Reading the interface of a minibinder against a PilZ domain

The starting design is a helical minibinder of 76 residues that lays its first two helices across strands and neighbouring loops of its target, a PilZ domain-containing protein from an unclassified Polynucleobacter.

Starting design: SEEERRELIKELNRLAWEELLEFYAKTDNEEKRKKFLKGFVEVYREYTEEGKAKSEDDLEEFLREIEEIMDEVLNQ

Target: MVKSNPLRKSPTPRDRSPRVKATFPVHAKGGAKGMTQDISATGMFLELDANHKPGSIISFWVELDTPGAKMKLVCEAEVVRVEQADGKIKLGTKIINQELQAITE

Co-folded model of the target and the binder:
């Protein structure tokens, strides 16, 4: 018997999706590789071995893999912050477009 | 109509991504995340690849199915 709150409606307003710590492989257009550090529906903080400047647009996809289930998130994002530490480049990004895709093996 | 179908799929994809992030926010347990993702992908394919998403009512059903998977996984 289904309980009471049937109304998980499309949320709206200034709804902030959670920001989660998750490390997924990142593959950028042009061949650069990296990993996410944290993710939300509107942004990602990622480590990538390529130079970018704030304001530039990057295209990449994120691997969401487990045995038997594989998806990718295809993204375009604006770089809003660049950090360098330990010889690594980290990018704060604002997601412009994203498309979740299931991958057939 | 073709425009309505395109908008429906865009909404489905937004909802799907948000649900996946919601589950990841509820637990950092890797085995639970993998188990959820497996069930999630199966349902996602039904609604996208197999064409089950035909109206907004179907998107509500999609969300219910995903949330049932969340509950099952978190209670294990």

All structures and outcomes here are computed, not measured, with each effect drawn from a comparison of predicted interfaces.

On binder helix 1, Trp17 rests against target Ile39, Leu73 and Gln98, and hydrogen-bonds to the last. Binder Leu21 covers target Ile39, Ser40 and Ala41. On helix 2, Leu37, Phe40, Val41 and Tyr44 meet a largely hydrophobic patch that includes target Leu64, Met71 and Leu100. Binder Tyr44 and Arg45 also hydrogen-bond to the target backbone, at Leu100 and Ile103 respectively. Each round mutates the current lead, the best design so far, and is judged against it.

Q: Is predicted binding to the target worse or better with E19R?

A: Better, and E19R is carried forward. Neither glutamate nor arginine at this helix 1 position makes a lasting contact with the target. Elsewhere, binder Asn13 comes against target Glu99, while binder Tyr44 leaves target Ala102. These contacts do not readily explain the gain.

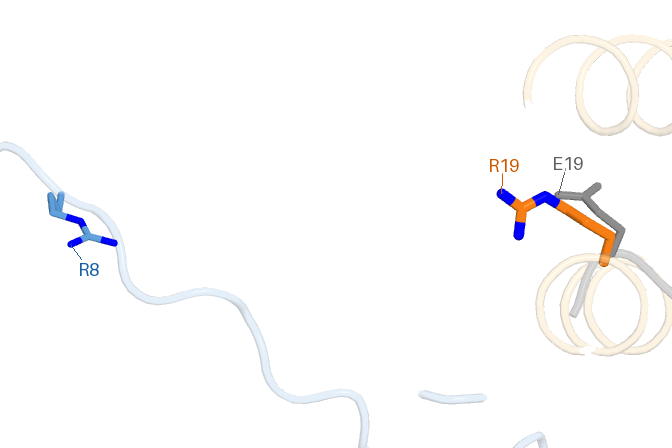
E19R is shown with target Arg8, with the old side chain in gray, the new one in orange and the target in blue. Dashes in these pictures mark polar contacts in a single prediction; some don't hold up in repeat predictions, and the text doesn't count them.

Q: How does L20M+L21I+A25G+R33Q change binding?

A: It erodes predicted binding, so the current lead stays. On helix 1, Met20 engages target Leu64, which leucine only grazes, but Ile21 loses target Ala41 and Gly25 loses target Pro18. On helix 2, Gln33 gives up faint contact with target Val20 and Lys21. Thinner packing and glycine's low helix propensity may contribute, though no single mutation can be blamed.

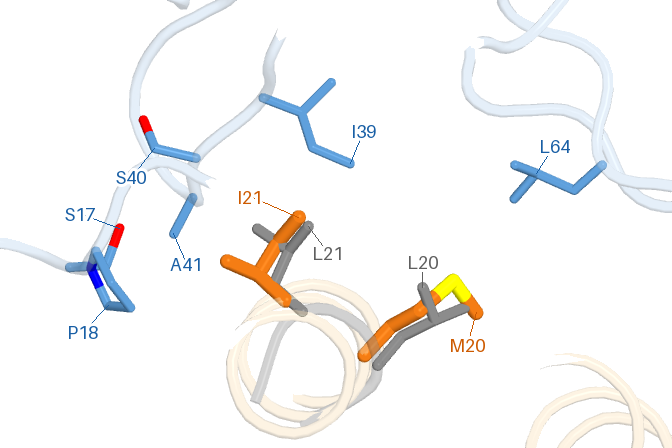
L21I and L20M are shown with target Pro18, Ile39, Ser40, Ala41 and Leu64.

Q: How would you rate Y44M as a modification to the binder?

A: Harmful, most likely, going by the prediction, and it is dropped. Methionine keeps this helix 2 position against target Met71 and Leu100, but lacks the hydroxyl with which tyrosine bonds to the Leu100 backbone. Losing that bond with nothing in return is a plausible cost.

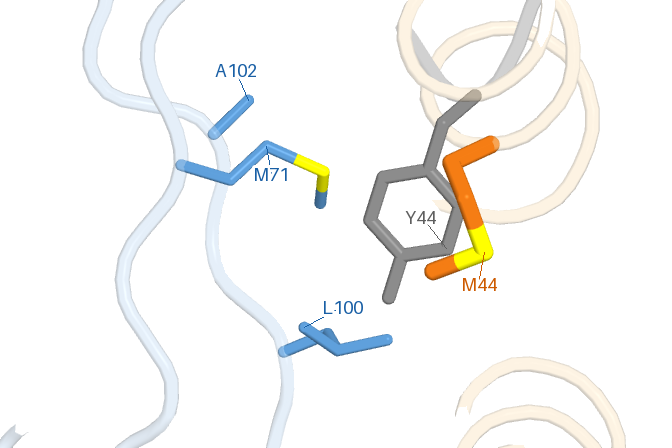
Y44M is shown with target Met71, Leu100 and Ala102.

Q: After R45E, does the binder hold the target more or less avidly?

A: Less avidly, the prediction suggests, so arginine stays. Both side chains reach from helix 2 to target Ala102, but only arginine hydrogen-bonds to the backbone of target Ile103. Arginine is a hydrogen-bond donor and glutamate an acceptor, which may be why one cannot stand in for the other here.

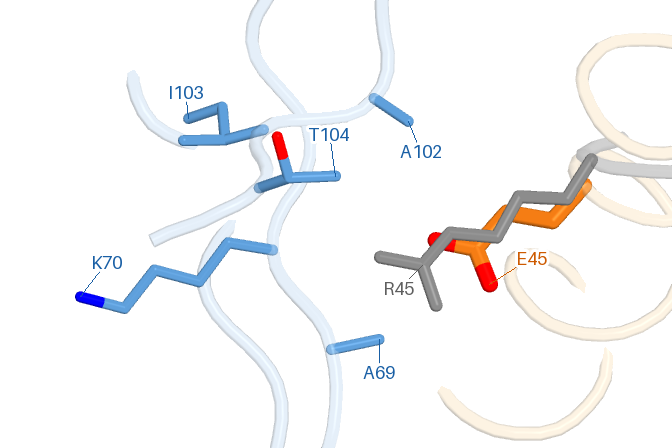
R45E is shown with target Ala69, Lys70, Ala102, Ile103 and Thr104.

Q: Say N13I goes into the binder. Gain, loss, or no real change in binding?

A: A predicted loss, and it is not kept. Asn13, on helix 1, lies against target Glu99 and hydrogen-bonds to the backbone of target Leu100. Isoleucine has no polar group for that bond and meets target Gln98 instead. The binder shifts, trading contacts along both interface helices, which suggests that the bond helps hold it in register.

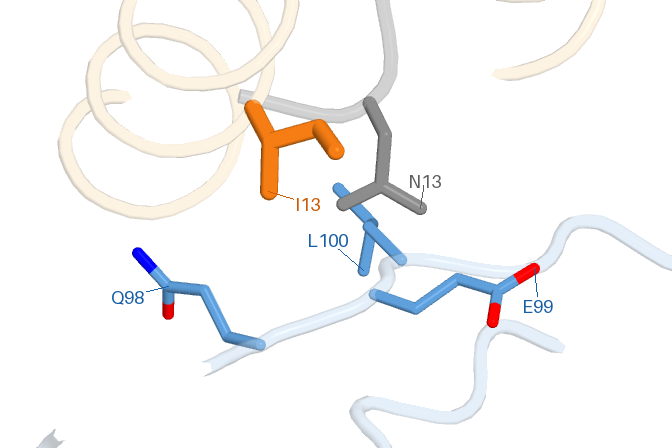
N13I is shown with target Gln98, Glu99 and Leu100.

Q: Claim: the K38N variant binds better than the current lead. Agree or disagree?

A: Disagree; it is predicted to bind worse and is set aside. Lys38, on helix 2, only brushes target Thr66 and Pro67, whereas asparagine hydrogen-bonds to Thr66. Meanwhile binder Tyr44 regains target Ala102, and binder Asn13 loses its packing with target Glu99. The cause is unclear, but an added hydrogen bond evidently need not improve a design.

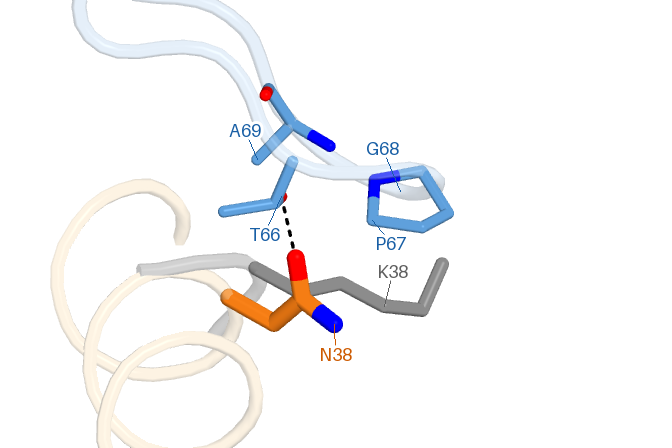
K38N is shown with target Thr66, Pro67, Gly68 and Ala69.

Q: Is binding worse or better with L21V+K38R+R45E+D57K?

A: Neither; predicted binding is about the same, and the current lead stands. Binder Val21 keeps target Ile39 and Ser40 but releases Ala41, which binder Glu18 picks up. Binder Trp17 exchanges target Gln98 for Met44 and a hydrogen bond to the Ser40 backbone. On helix 2, Glu45 loses the bond to target Ile103, and Arg38 remains as marginal as lysine. Position 57, on helix 3, stays out of the interface. Gains and losses may be cancelling.

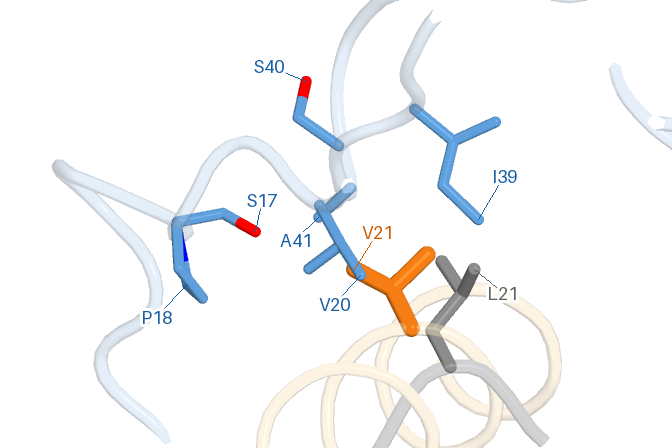
L21V is shown with target Pro18, Val20, Ile39, Ser40 and Ala41.

Q: Briefly, what does L37I do to binding?

A: It weakens modelled binding, so leucine stays. From helix 2, Leu37 spans target Leu64, Thr66 and Met71. Isoleucine retains only Thr66, and the binder moves on the target. The two residues are isomers, but isoleucine branches nearer the backbone, so shape appears to matter here as well as hydrophobicity.

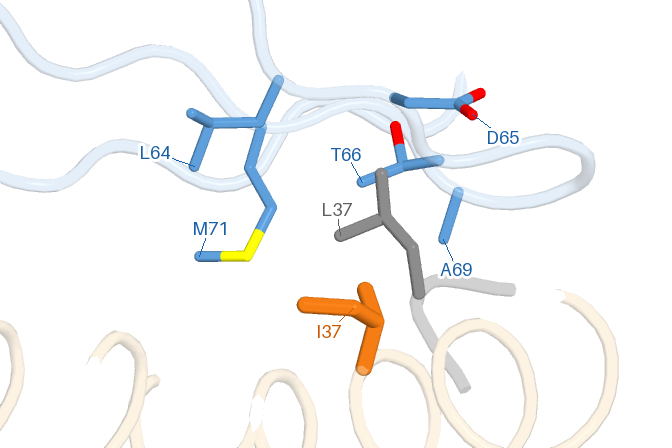
L37I is shown with target Leu64, Thr66, Ala69 and Met71.

Q: How does L20F rate as a modification?

A: Most likely harmful to binding, as computed, and it is discarded. Leu20, on helix 1, just reaches target Leu64, and phenylalanine makes fuller contact. However, the binder repositions: its Trp17 gains target Leu100, but its Asn13 loses the backbone bond there and its Val41 leaves target Ala69. The ring may buy local contact at the expense of the wider fit.

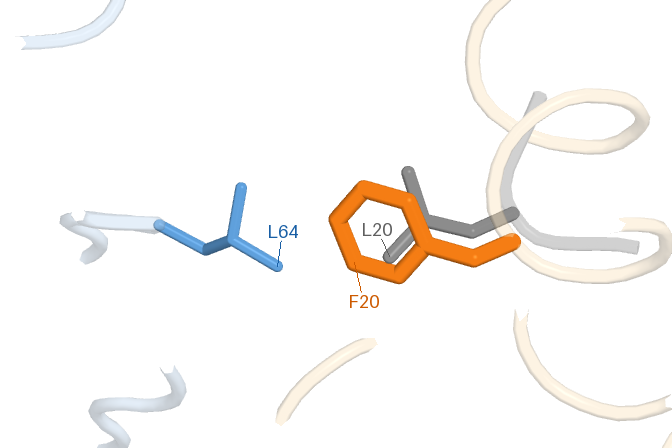
L20F is shown with target Leu64.

Q: After E7R+K38H+F40W+Y44V, is the target bound more or less avidly?

A: More avidly, it seems from the prediction, and all four mutations join the current lead. On helix 2, His38 settles against target Thr66 and hydrogen-bonds to the Pro67 backbone, where lysine only skims both. Binder Trp40 covers target Leu64 and Leu100, in place of phenylalanine's Met71 and Leu100. Binder Val44 keeps target Met71 and Leu100 without tyrosine's hydrogen bond. Position 7, on helix 1, remains clear of the target.

Elsewhere, binder Trp17 gains target Met44 and a bond to the Ser40 backbone, and binder Arg45 reaches target Met71. The new contacts may outweigh the lost bond, but the credit belongs to the group.

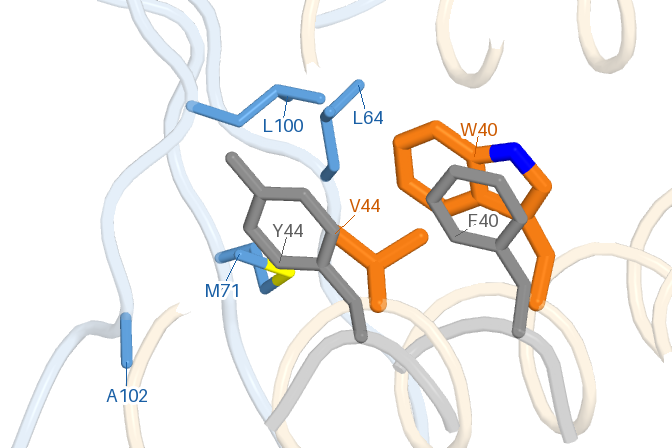
Y44V and F40W are shown with target Leu64, Met71, Leu100 and Ala102.

Q: Is binding worse or better with L21V on its own?

A: Better, by prediction, and it is carried forward. Valine again keeps target Ile39 and Ser40 and gives up Ala41, which binder Trp17 and Glu18 now contact. Binder Asn13 adds target Gln98, although Trp17 leaves target Leu64. The shorter side chain may let helix 1 sit more snugly. A mutation from an earlier neutral group can thus help when tested alone in a new background.

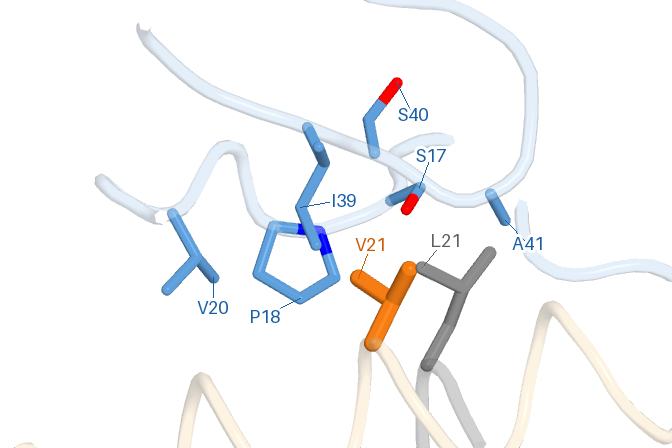
L21V is shown with target Ser17, Pro18, Val20, Ile39, Ser40 and Ala41.

Q: Say V44W is built into the binder. Gain, loss, or no real change?

A: A loss in computed binding, so valine stays. Tryptophan keeps target Met71 and Leu100 and adds Gln101, while binder Lys34 gains target Pro67. But binder Asn13 loses target Glu99 and its bond to the Leu100 backbone, and binder Arg33 loses a bond to the backbone of target Lys21. The bulky indole on helix 2 may be disturbing polar contacts across the interface.

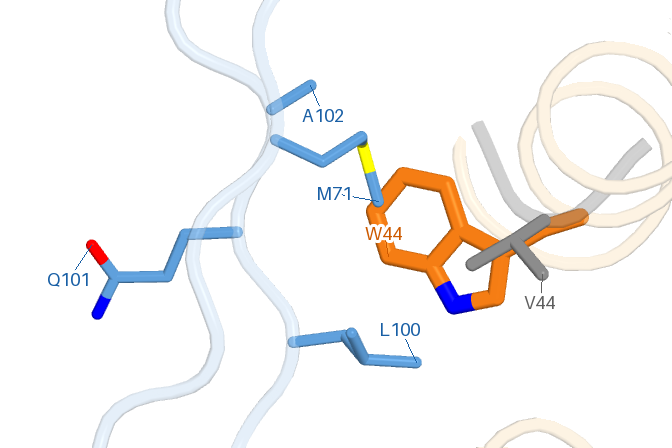
V44W is shown with target Met71, Leu100, Gln101 and Ala102.

Q: Claim: the N13S variant is a better binder than the current lead. Agree or disagree?

A: Agree, it is predicted to bind better, and it becomes the current lead. Serine preserves asparagine's contacts with target Gln98 and Glu99 and the bond to the Leu100 backbone, and also nestles against Leu100. Nearby, binder Ile9 reaches target Glu99 and binder Arg14 reaches target Gln98. Unlike isoleucine, a small polar residue can keep the bond, perhaps while letting helix 1 approach the strand.

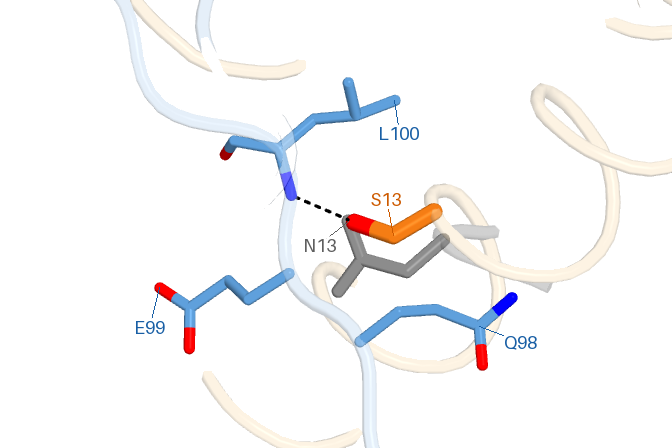
N13S is shown with target Gln98, Glu99 and Leu100.

Q: How does R45E change binding in this background?

A: It leaves predicted binding about as it is, and is not adopted. Binder Arg45 now leans on target Met71, with no bond to Ile103. Glutamate only grazes target Ala69 and Met71, while binder Val41 gains Ala69. Having no hydrogen bond to lose may explain why a previously harmful mutation is now tolerated.

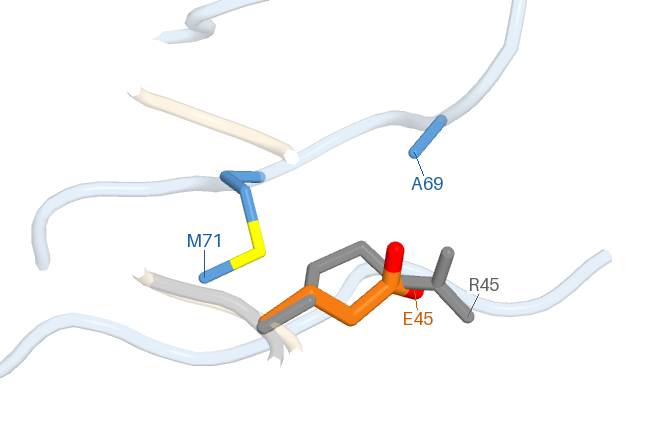
R45E is shown with target Ala69 and Met71.

Q: How would you rate I9L+H38R+V44W+R45E?

A: Harmful, most likely, in the modelled complex, so the current lead remains. Binder Leu9 loses target Glu99, Arg38 loses target Thr66, and Glu45 loses target Met71. Binder Trp44 meets the same partners as valine, and binder Glu49 parts from target Ala102. Contact thins on both helices, though the round cannot divide the cost among the mutations.

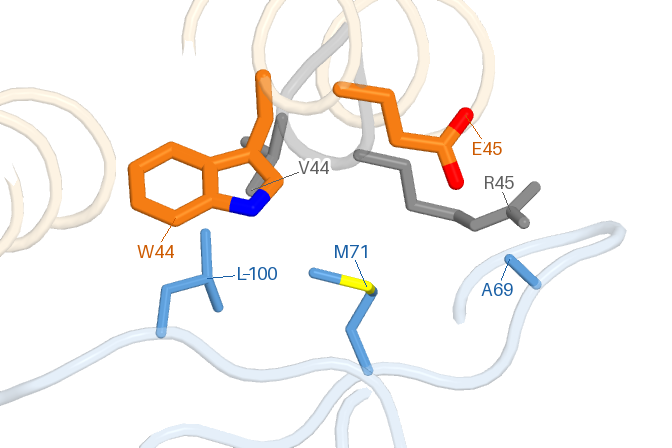
V44W and R45E are shown with target Ala69, Met71 and Leu100.

Q: After S13T+R14K+L20F+E42R, does the binder hold on more or less avidly?

A: Less avidly, as predicted, and none is kept. Binder Thr13 retains serine's neighbours but, despite its hydroxyl, loses the bond to target Leu100. Binder Lys14 loosens from target Gln98, and Arg42 drops a faint contact with target Ala69. Binder Phe20 engages target Phe24 and Ile39, and Trp17 regains target Leu64, yet binder Ile9, Glu18 and Val41 each lose a partner. The backbone bond also disappears with L20F alone, so threonine need not be responsible.

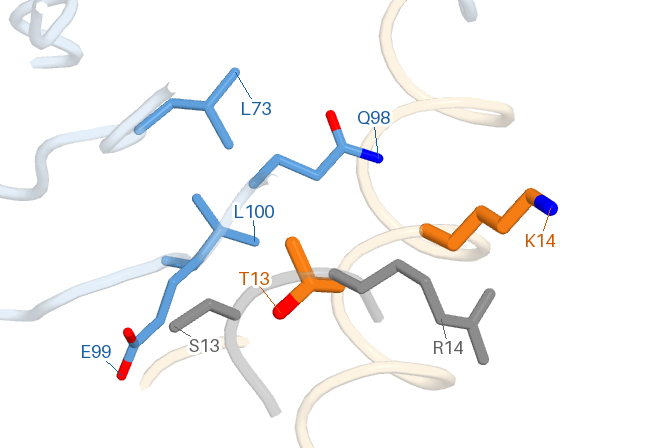
S13T and R14K are shown with target Leu73, Gln98, Glu99 and Leu100.

The best design overall carries E7R+N13S+E19R+L21V+K38H+F40W+Y44V. It is predicted to bind far better than the starting design, and its interface is modelled with confidence.

Final design: SEEERRRLIKELSRLAWERLVEFYAKTDNEEKRKKFLHGWVEVVREYTEEGKAKSEDDLEEFLREIEEIMDEVLNQ

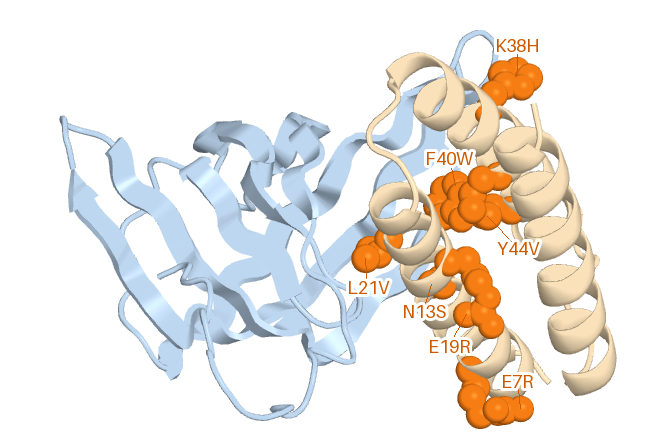
The whole final complex is shown with the target in pale blue, the binder in pale orange and side chains that differ from the start as orange spheres.

On binder helix 1, the predictions favor a small polar residue at position 13 that bonds to the backbone of target Leu100, serine being the best tried, flanked by Ile9 and Arg14. Binder Trp17, never varied, fills the space by target Ile39, Ala41, Met44 and Leu73 and bonds to the Ser40 backbone. Beside it, position 21 does best with compact valine.

On helix 2, they favor leucine over isoleucine at position 37, together with His38, Trp40 and Val44, which are supported only as part of a group. With Val41, these binder residues cover target Leu64, Thr66, Met71 and Leu100. Binder Arg45 seems to matter chiefly when it reaches the target backbone, and Arg19 on helix 1 helps without an evident contact.

The predictions discourage isoleucine at binder position 13, phenylalanine at 20, asparagine at 38, and methionine or tryptophan at 44. Overall, they favor close hydrophobic packing that preserves hydrogen bonds to the target backbone over extra bulk that disturbs them.